Interviewer: What surface does this minibinder cover?

Designer: A patch of helices and loops on a Bacteroidota purine nucleoside phosphorylase, mixing hydrophobic, polar and acidic side chains. Every structure and binding effect here is inferred by computation, not observed.

Interviewer: The target sequence is: MFRDPNYSNLLFFRILADEQRVLHFSTTRTGGVSRGNFRSLNLGNYSDDDPLNIFENRSIVARKFYKEANDLITPHQTHGNRVLLIDAAFLDLPNAEKLERLYGYDASITREKGFFLCVTTADCVPLLLFDRKNEAIAAIHAGWRGTAGRIVERTIAEMKRNFGTEASDLLAAIGPAISIDKFEVGMEVEAAFRENGFELTSSVAYRHNISGKLHLDLKEINRQELIRLGVPRQQIEKTRYCTCTNSRLFFSARRQSQHSGRMLTGIMLR

The starting binder, our first parent sequence, is: MTEREREVLRALLRKLLRKRDGGDDGDDPAALRREVVTSPDSRKNADLWFHAFVVMPAEEAIEYFEKKIEE

The predicted pose of the binder on its target:
């Protein structure tokens, strides 16, 4: 990932930067109007921030791409593994119906142009996919539940079913999220991964010597899922940023609990 | 719909009207939100209302909240 001097509150993926057919971004916590614990670019409505500030912050991001806040198509995420198809029929719906349809999804896919598919995060893994052959995109929110529920596999399967997508044609970008050193988990999380057939090898897990608790690398688990599904390693970018340790750049629900803002990660077909 | 839920919707609507017309407000719909979330259904409703506020154009959101208040 890299920063653009003209967009100091945004991060960009190197793997997507030269693709003329897409625009993309991943936000930092800076450059907005929110105050206190939400300083300053809070983009999610999951906490006690003033919704006027959240709307203005979404507008600030959208205007950088000559878009409006409602051009940032963002599901109301419930930490599931459901994938929403955004097609022409969806786009023709009244906004109130679009709103209701967006509830309970953690990923979206489209071949339609002119708007961003977005996800909100504060420690969970944001992923962007671009199918270079079929000109299709996805945005994925992968928390531990969604990751154990194979949301990446489900998203690629829906892209194949609707667009003819093959994993070998995907560029994949994994954005800022909690890193293994800060992602201590309980036995219920460990059981969920093992029950869903994940091997928790030393490449993605360790036990902390003092707490005795498991630490998971959600970013690397999702990267290995992309590889297992046939995405070439050279077509995957994974950031090194930890959202929990880098309090200057990122919100973190692990660090701030119910007082955390959210980052937004998005991709648009031109 | 409960009276507390209507209070949340009225607070959201007042914030939109003051945004359109200018001025400060004393409304804190986020604080009222916590008081109304008592079930999975009330959580879903509150979540939809707050999402509407942040994603919809102001004129459409005003109409949406006015309709919901009358339901």
């Amino acid at each position: 990932m890299f920063r653009d001097p003209n967009y100091s509150n945004l991060l960009f993926f190197r793997i997507l930067a030269d693709e003329q057919r897409v625009l993309h971004f991943s936000t930092t916590r800076t450059g907005g109007v929110s105050r206190g614990n939400f300083r300053s670019l809070n983009l999610g409505n999951y906490s006690d921030d003033d919704p006027l500030n959240i709307f203005e912050n979404r507008s600030i991001v959208a205007r950088k791409f000559y878009k409006e806040a409602n051009d940032l198509i963002t599901p109301h995420q419930t930490h599931g593994n459901r994938v929403l198809l955004i097609d022409a029929a969806f786009l023709d719906l009244p906004n109130a119906e679009k709103l209701e349809r967006l509830y309970g999804y953690d990923a979206s896919i489209t071949r339609e142009k002119g708007f961003f598919l977005c996800v909100t995060t504060a420690d969970c893994v944001p992923l962007l996919l671009f199918d270079r052959k079929n000109e299709a995109i996805a945005a994925i929110h992968a928390g531990w539940r969604g990751t154990a529920g194979r949301i990446v596999e489900r998203t690629i399967a829906e892209m194949k079913r609707n667009f003819g997508t093959e994993a070998s044609d995907l560029l994949a970008a994994i954005g800022p999220a909690i890193s293994i050193d800060k992602f201590e988990v309980g036995m219920e999380v460990e059981a969920a991964f093992r029950e869903n057939g994940f091997e928790l090898t030393s490449s993605v897990a360790y036990r902390h010597n003092i707490s005795g608790k498991l630490h998971l690398d959600l970013k690397e688990i999702n990267r290995q899922e992309l590889i297992r599904l046939g995405v070439p390693r050279q077509q995957i970018e994974k950031t090194r940023y930890c959202t929990c340790t880098n309090s200057r750049l990122f919100f973190s629900a692990r660090r701030q609990s119910q007082h955390s803002g959210r980052m937004l990660t998005g991709i648009m077909l031109r | 719909m409960t009276e507390r839920e209507r209070e949340v919707l009225r607070a959201l609507l007042r914030k939109l009207l003051r945004k359109r017309d200018g001025g400060d407000d004393g409304d804190d719909p986020a604080a009222l939100r916590r008081e109304v979330v008592t079930s999975p259904d009330s959580r879903k409703n509150a979540d939809l209302w707050f999402h509407a506020f942040v994603v919809m154009p102001a004129e459409e959101a005003i109409e949406y909240f006015e309709k919901k208040i009358e339901e």

Do the binder substitutions Pro29Arg, Pro57Glu and Glu60Val strengthen, weaken or preserve binding?

Designer: Pro29 grazes target Pro51, Pro57 rests against target Asn70, and Glu60 hydrogen-bonds to target Asn95. The variant weakens binding greatly, by this estimate. No reliable bound arrangement emerges, and the three effects cannot be separated.

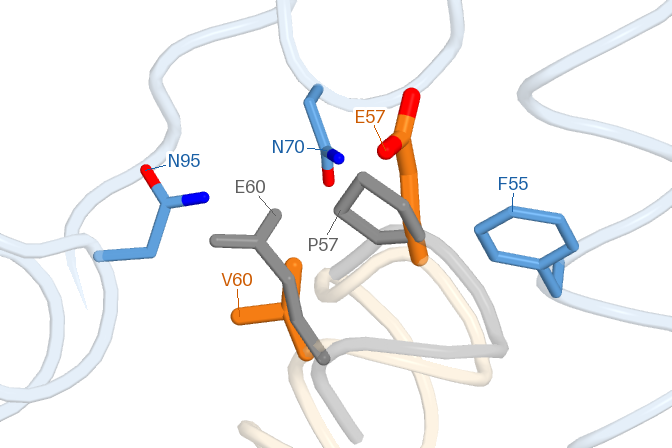
Pro57Glu and Glu60Val near target Phe55, Asn70 and Asn95, with old side chains gray, new ones orange and target residues blue. Each close-up shows one of several predicted models, with close polar atoms joined by dashes; the text goes by what most predictions agree on, which may be fewer bonds.

Interviewer: How does Ala58Leu compare with the parent sequence?

Designer: Ala58, in helix 4, has no lasting target contact. The variant has better predicted affinity and becomes the parent sequence. Leucine makes no lasting contact either, so the benefit may be indirect: binder Asp47 gains a hydrogen bond to target Tyr103.

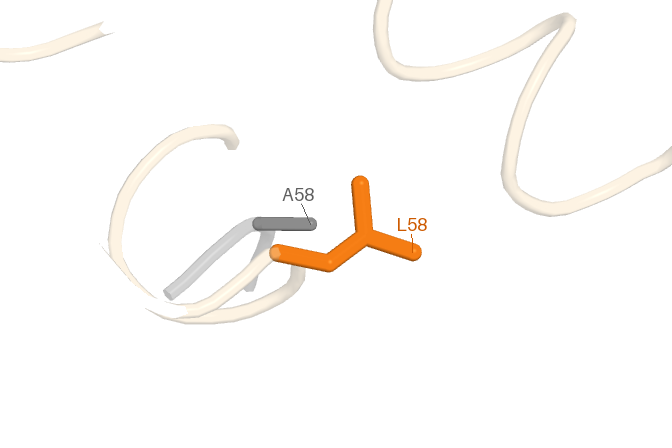
Ala58Leu, with no target residue close enough to draw.

Interviewer: What would you expect from Lys44Gln, Val55Ala and Lys68Arg?

Designer: Lys44 touches target Tyr103, Val55 meets target Asn70 and Leu99, and Lys68 brushes target Glu100. Expect much weaker binding. Gln44 keeps its contact and Arg68 has none. Ala55 still bonds to Asn70 but loses Leu99, so reduced hydrophobic contact may contribute.

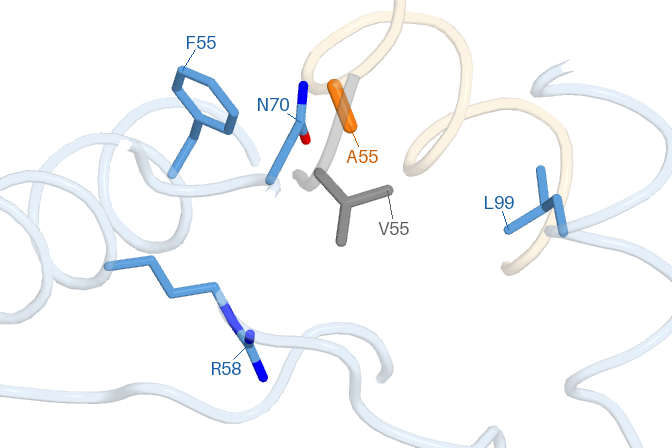
Val55Ala near target Phe55, Arg58, Asn70 and Leu99.

Interviewer: What is your estimate for Glu60Gln?

Designer: Glu60, in helix 4, both bonds to and lies against target Asn95. Predicted binding weakens. Glutamine keeps the hydrogen bond but loses the packing, suggesting that glutamate's charge or fit matters.

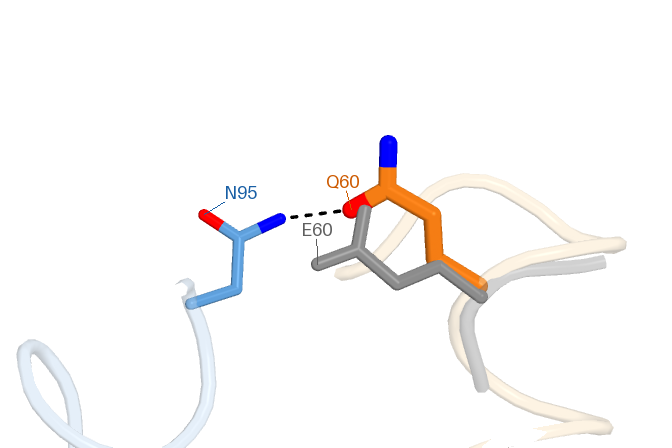
Glu60Gln beside target Asn95.

Interviewer: How does Lys15Arg compare in affinity?

Designer: Lys15, in helix 1, forms a salt bridge with target Asp50 and touches target Pro51 and Leu52. The variant is predicted to fall short of the parent sequence. Arginine retains the bridge but loses Pro51, perhaps because its broader tip fits less well.

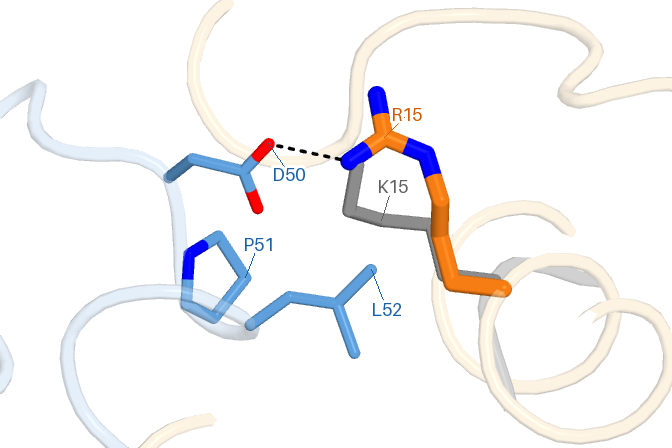
Lys15Arg beside target Asp50, Pro51 and Leu52.

Interviewer: What would Lys68Leu do, if anything?

Designer: Lys68, in helix 4, only skims target Glu100. Probably nothing, as modelled. Leucine makes no persistent contact, suggesting a peripheral position. The parent sequence stays.

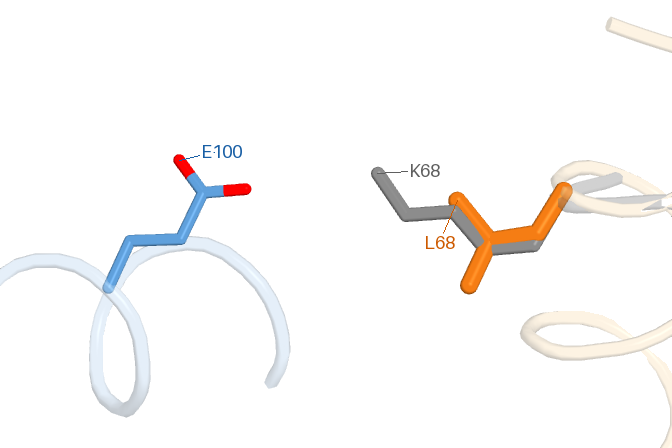
Lys68Leu near target Glu100.

Interviewer: Would Lys44Leu, Ala52Gly and Tyr64Glu strengthen, weaken or preserve binding?

Designer: Lys44 meets target Tyr103, Ala52 grazes target Leu99, and Tyr64 covers target Ala96. They weaken it sharply, by this estimate, leaving no convincing complex. Glycine might destabilize helix 3, and glutamate might suit a nonpolar contact poorly, but neither is isolated.

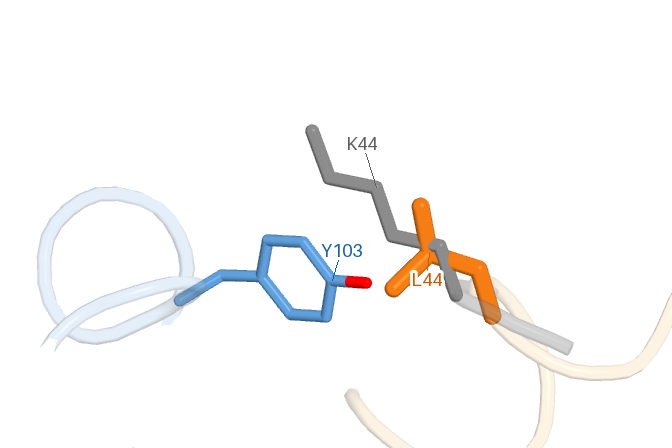
Lys44Leu beside target Tyr103.

Interviewer: How does the variant with Arg4Glu, Val8Leu and Val54Leu compare?

Designer: Arg4 and Val8 lack stable target contacts, while Val54, in helix 3, nestles against target Pro51, Ile54 and Arg58. Predicted affinity falls short. Leu54 trades Pro51 for target Asn45, and binder Val55 loses its backbone bond to target Asn70. The longer side chain may shift the helix, though the other substitutions could contribute.

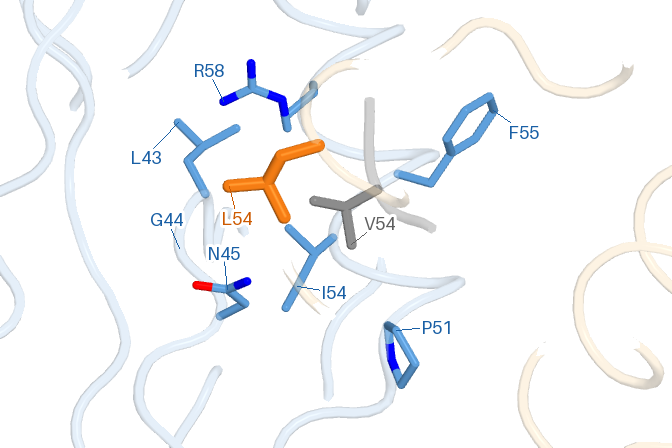
Val54Leu among target Asn45, Pro51, Ile54 and Arg58.

Interviewer: What do you expect of Glu60Leu?

Designer: It replaces the hydrogen-bond partner of target Asn95. Expect far weaker binding, with no dependable placement on the target. Leucine's side chain cannot hydrogen-bond, which may explain why it fares worse than glutamine.

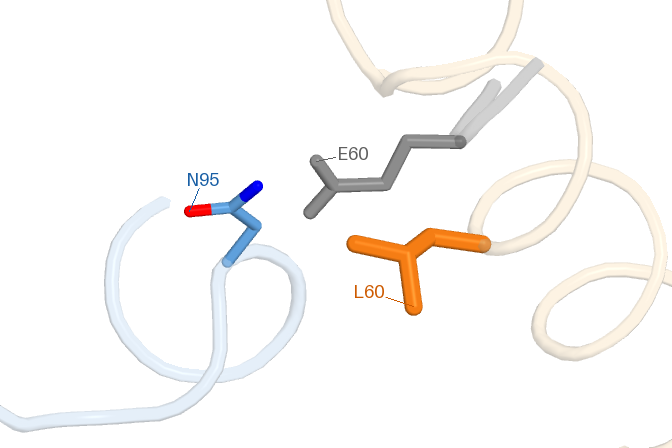
Glu60Leu beside target Asn95.

Interviewer: What is your estimate for Asp25Ser, Phe53Leu and Glu60Lys?

Designer: Asp25, in a loop, sits near the like-charged target Asp50, Phe53 covers target Pro51 and Leu52, and Glu60 bonds to target Asn95. Computed binding weakens greatly. Serine removes the charge pairing, but Leu53 loses Leu52 and Lys60 scarcely reaches Asn95. The single substitutions at position 60 make lysine a plausible contributor.

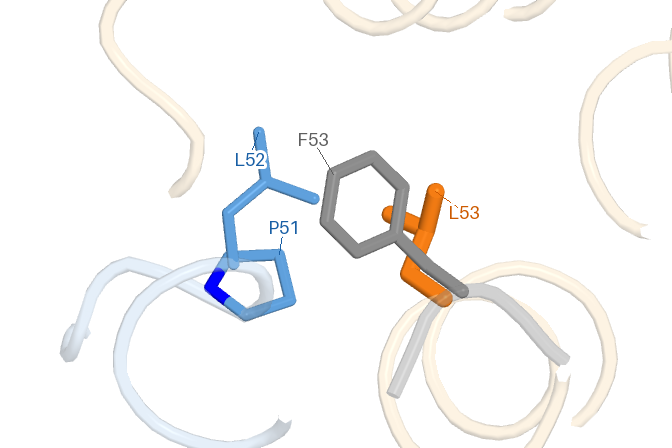
Phe53Leu beside target Pro51 and Leu52.

Interviewer: How do Pro29Thr, Val36Ala and His51Gln compare with the parent sequence?

Designer: In helix 2, Pro29 brushes target Pro51 and Val36 has no regular partner. His51, in helix 3, bonds to the backbone of target Thr74 and touches target Leu99. The variant is predicted to outperform the parent sequence and replaces it. Gln51 keeps Leu99 and hydrogen-bonds to target Asn45 instead, while contacts at the other two positions are unchanged. Its flexible amide may suit this polar site, but the credit belongs to the trio.

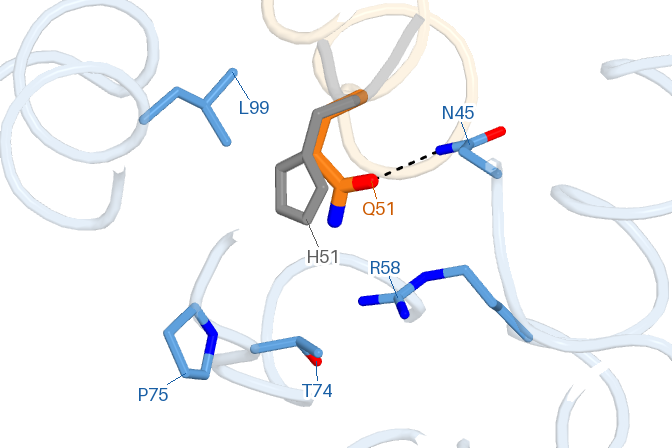
His51Gln among target Asn45, Thr74 and Leu99.

Interviewer: Would you expect Arg4Lys to do anything?

Designer: Arg4, in helix 1, has no sustained target contact. Expected binding is about the same, so the parent sequence stays. Lysine keeps the charge and likewise finds no partner.

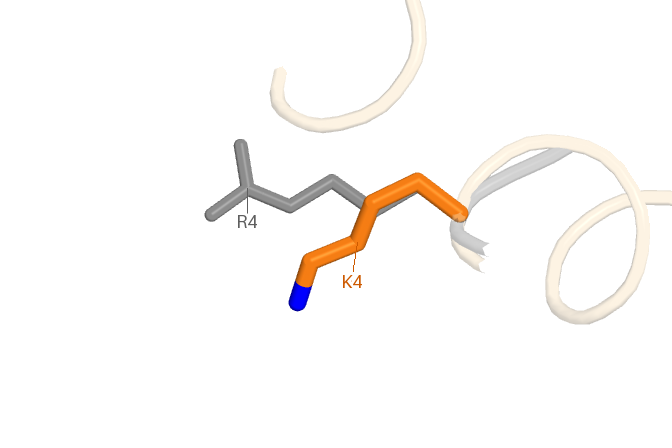
Arg4Lys, with no target residue within drawing range.

Interviewer: Do Lys19His, Ala46Val and Val54Phe strengthen, weaken or preserve binding?

Designer: Lys19 touches target Leu52, Ala46 has no stable contact, and Val54 now meets target Asn45, Pro51, Ile54, Phe55 and Arg58. They preserve it, by this estimate, and are not carried forward. His19 keeps Leu52, Val46 stays unengaged, and Phe54 loses Pro51 and Phe55. New hydrogen bonds elsewhere may compensate, so bulk at position 54 is not necessarily harmful.

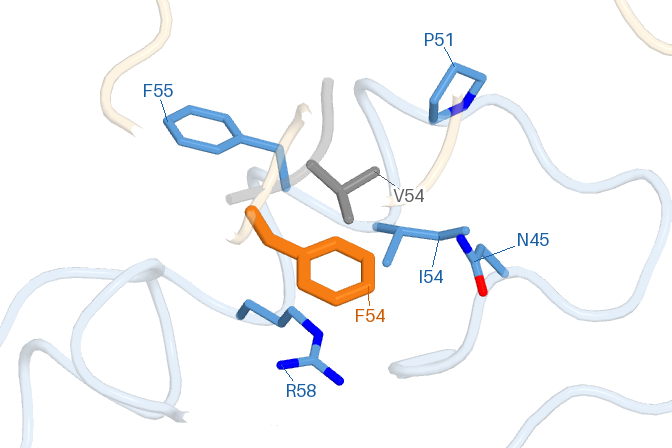
Val54Phe among target Asn45, Pro51, Ile54, Phe55 and Arg58.

Interviewer: How does the variant with Lys15Glu, Asp47Glu and Phe50Tyr compare?

Designer: Lys15 pairs with target Asp50, Asp47 bonds to target His76 and Tyr103, and Phe50 meets target Asn45 and Pro51. Predicted affinity falls far short, with no trustworthy bound structure. Reversing the charge beside Asp50 plausibly causes repulsion, although the two enlarged side chains may also interfere.

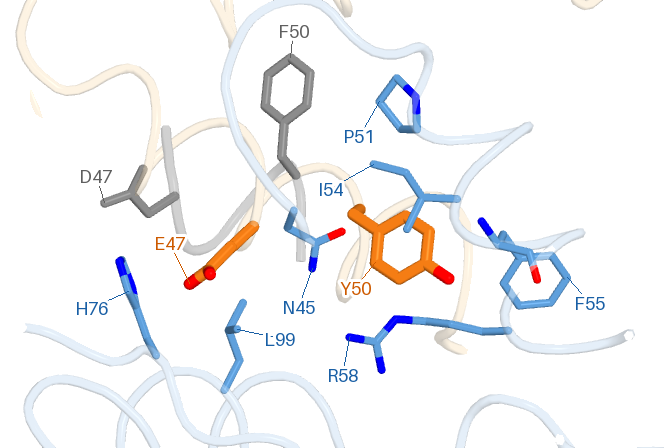
Phe50Tyr and Asp47Glu near target Asn45, Pro51 and His76.

Interviewer: What would you expect from Phe53Leu, Pro57Glu and Tyr64Ser?

Designer: Phe53 covers target Pro51 and Leu52, Pro57 skims target Asn70 from a loop, and Tyr64 rests on target Ala96. Expect weaker binding. Leu53 again loses Leu52, Glu57 approaches the like-charged target Glu68, and Ser64 hardly reaches Ala96. Lost packing and repulsion may both contribute.

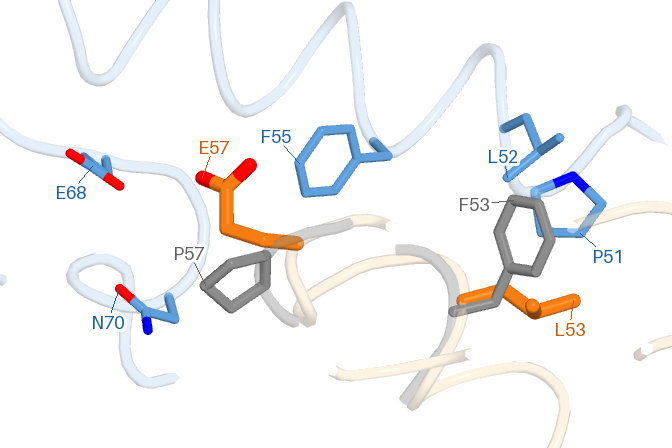
Phe53Leu and Pro57Glu near target Pro51, Leu52, Glu68 and Asn70.

Interviewer: Which design is best overall?

Designer: The one carrying Pro29Thr, Val36Ala, His51Gln and Ala58Leu, predicted to bind far better than the start, with a confidently modelled interface: MTEREREVLRALLRKLLRKRDGGDDGDDTAALRREAVTSPDSRKNADLWFQAFVVMPLEEAIEYFEKKIEE

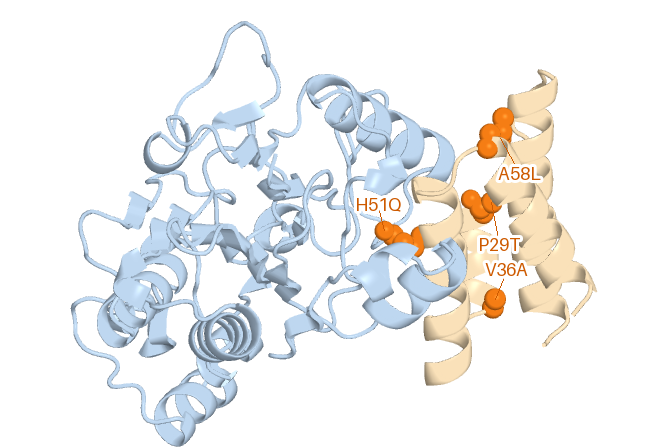
The final complex, with the target pale blue, the binder pale orange and substituted side chains as orange spheres.

Interviewer: What does this target want from a binder?

Designer: The predictions favor positive Lys15 and Arg34 opposite target Asp50 and Asp48, and hydrophobic Phe50, Phe53 and Val54 around target Pro51. Val55 and Tyr64 add nonpolar contact with target Leu99 and Ala96. Polar Asp47, Gln51 and Glu60 hydrogen-bond to target His76, Asn45 and Asn95, respectively. Single substitutions support Lys15, Glu60 and the non-contacting Leu58 most directly; the rest depends on contacts or grouped changes.

The predictions argue against replacing Glu60, especially with a hydrophobic residue, and against arginine at position 15. More tentatively, they disfavor shrinking the hydrophobic contacts or adding negative charge beside target Asp50 or Glu68.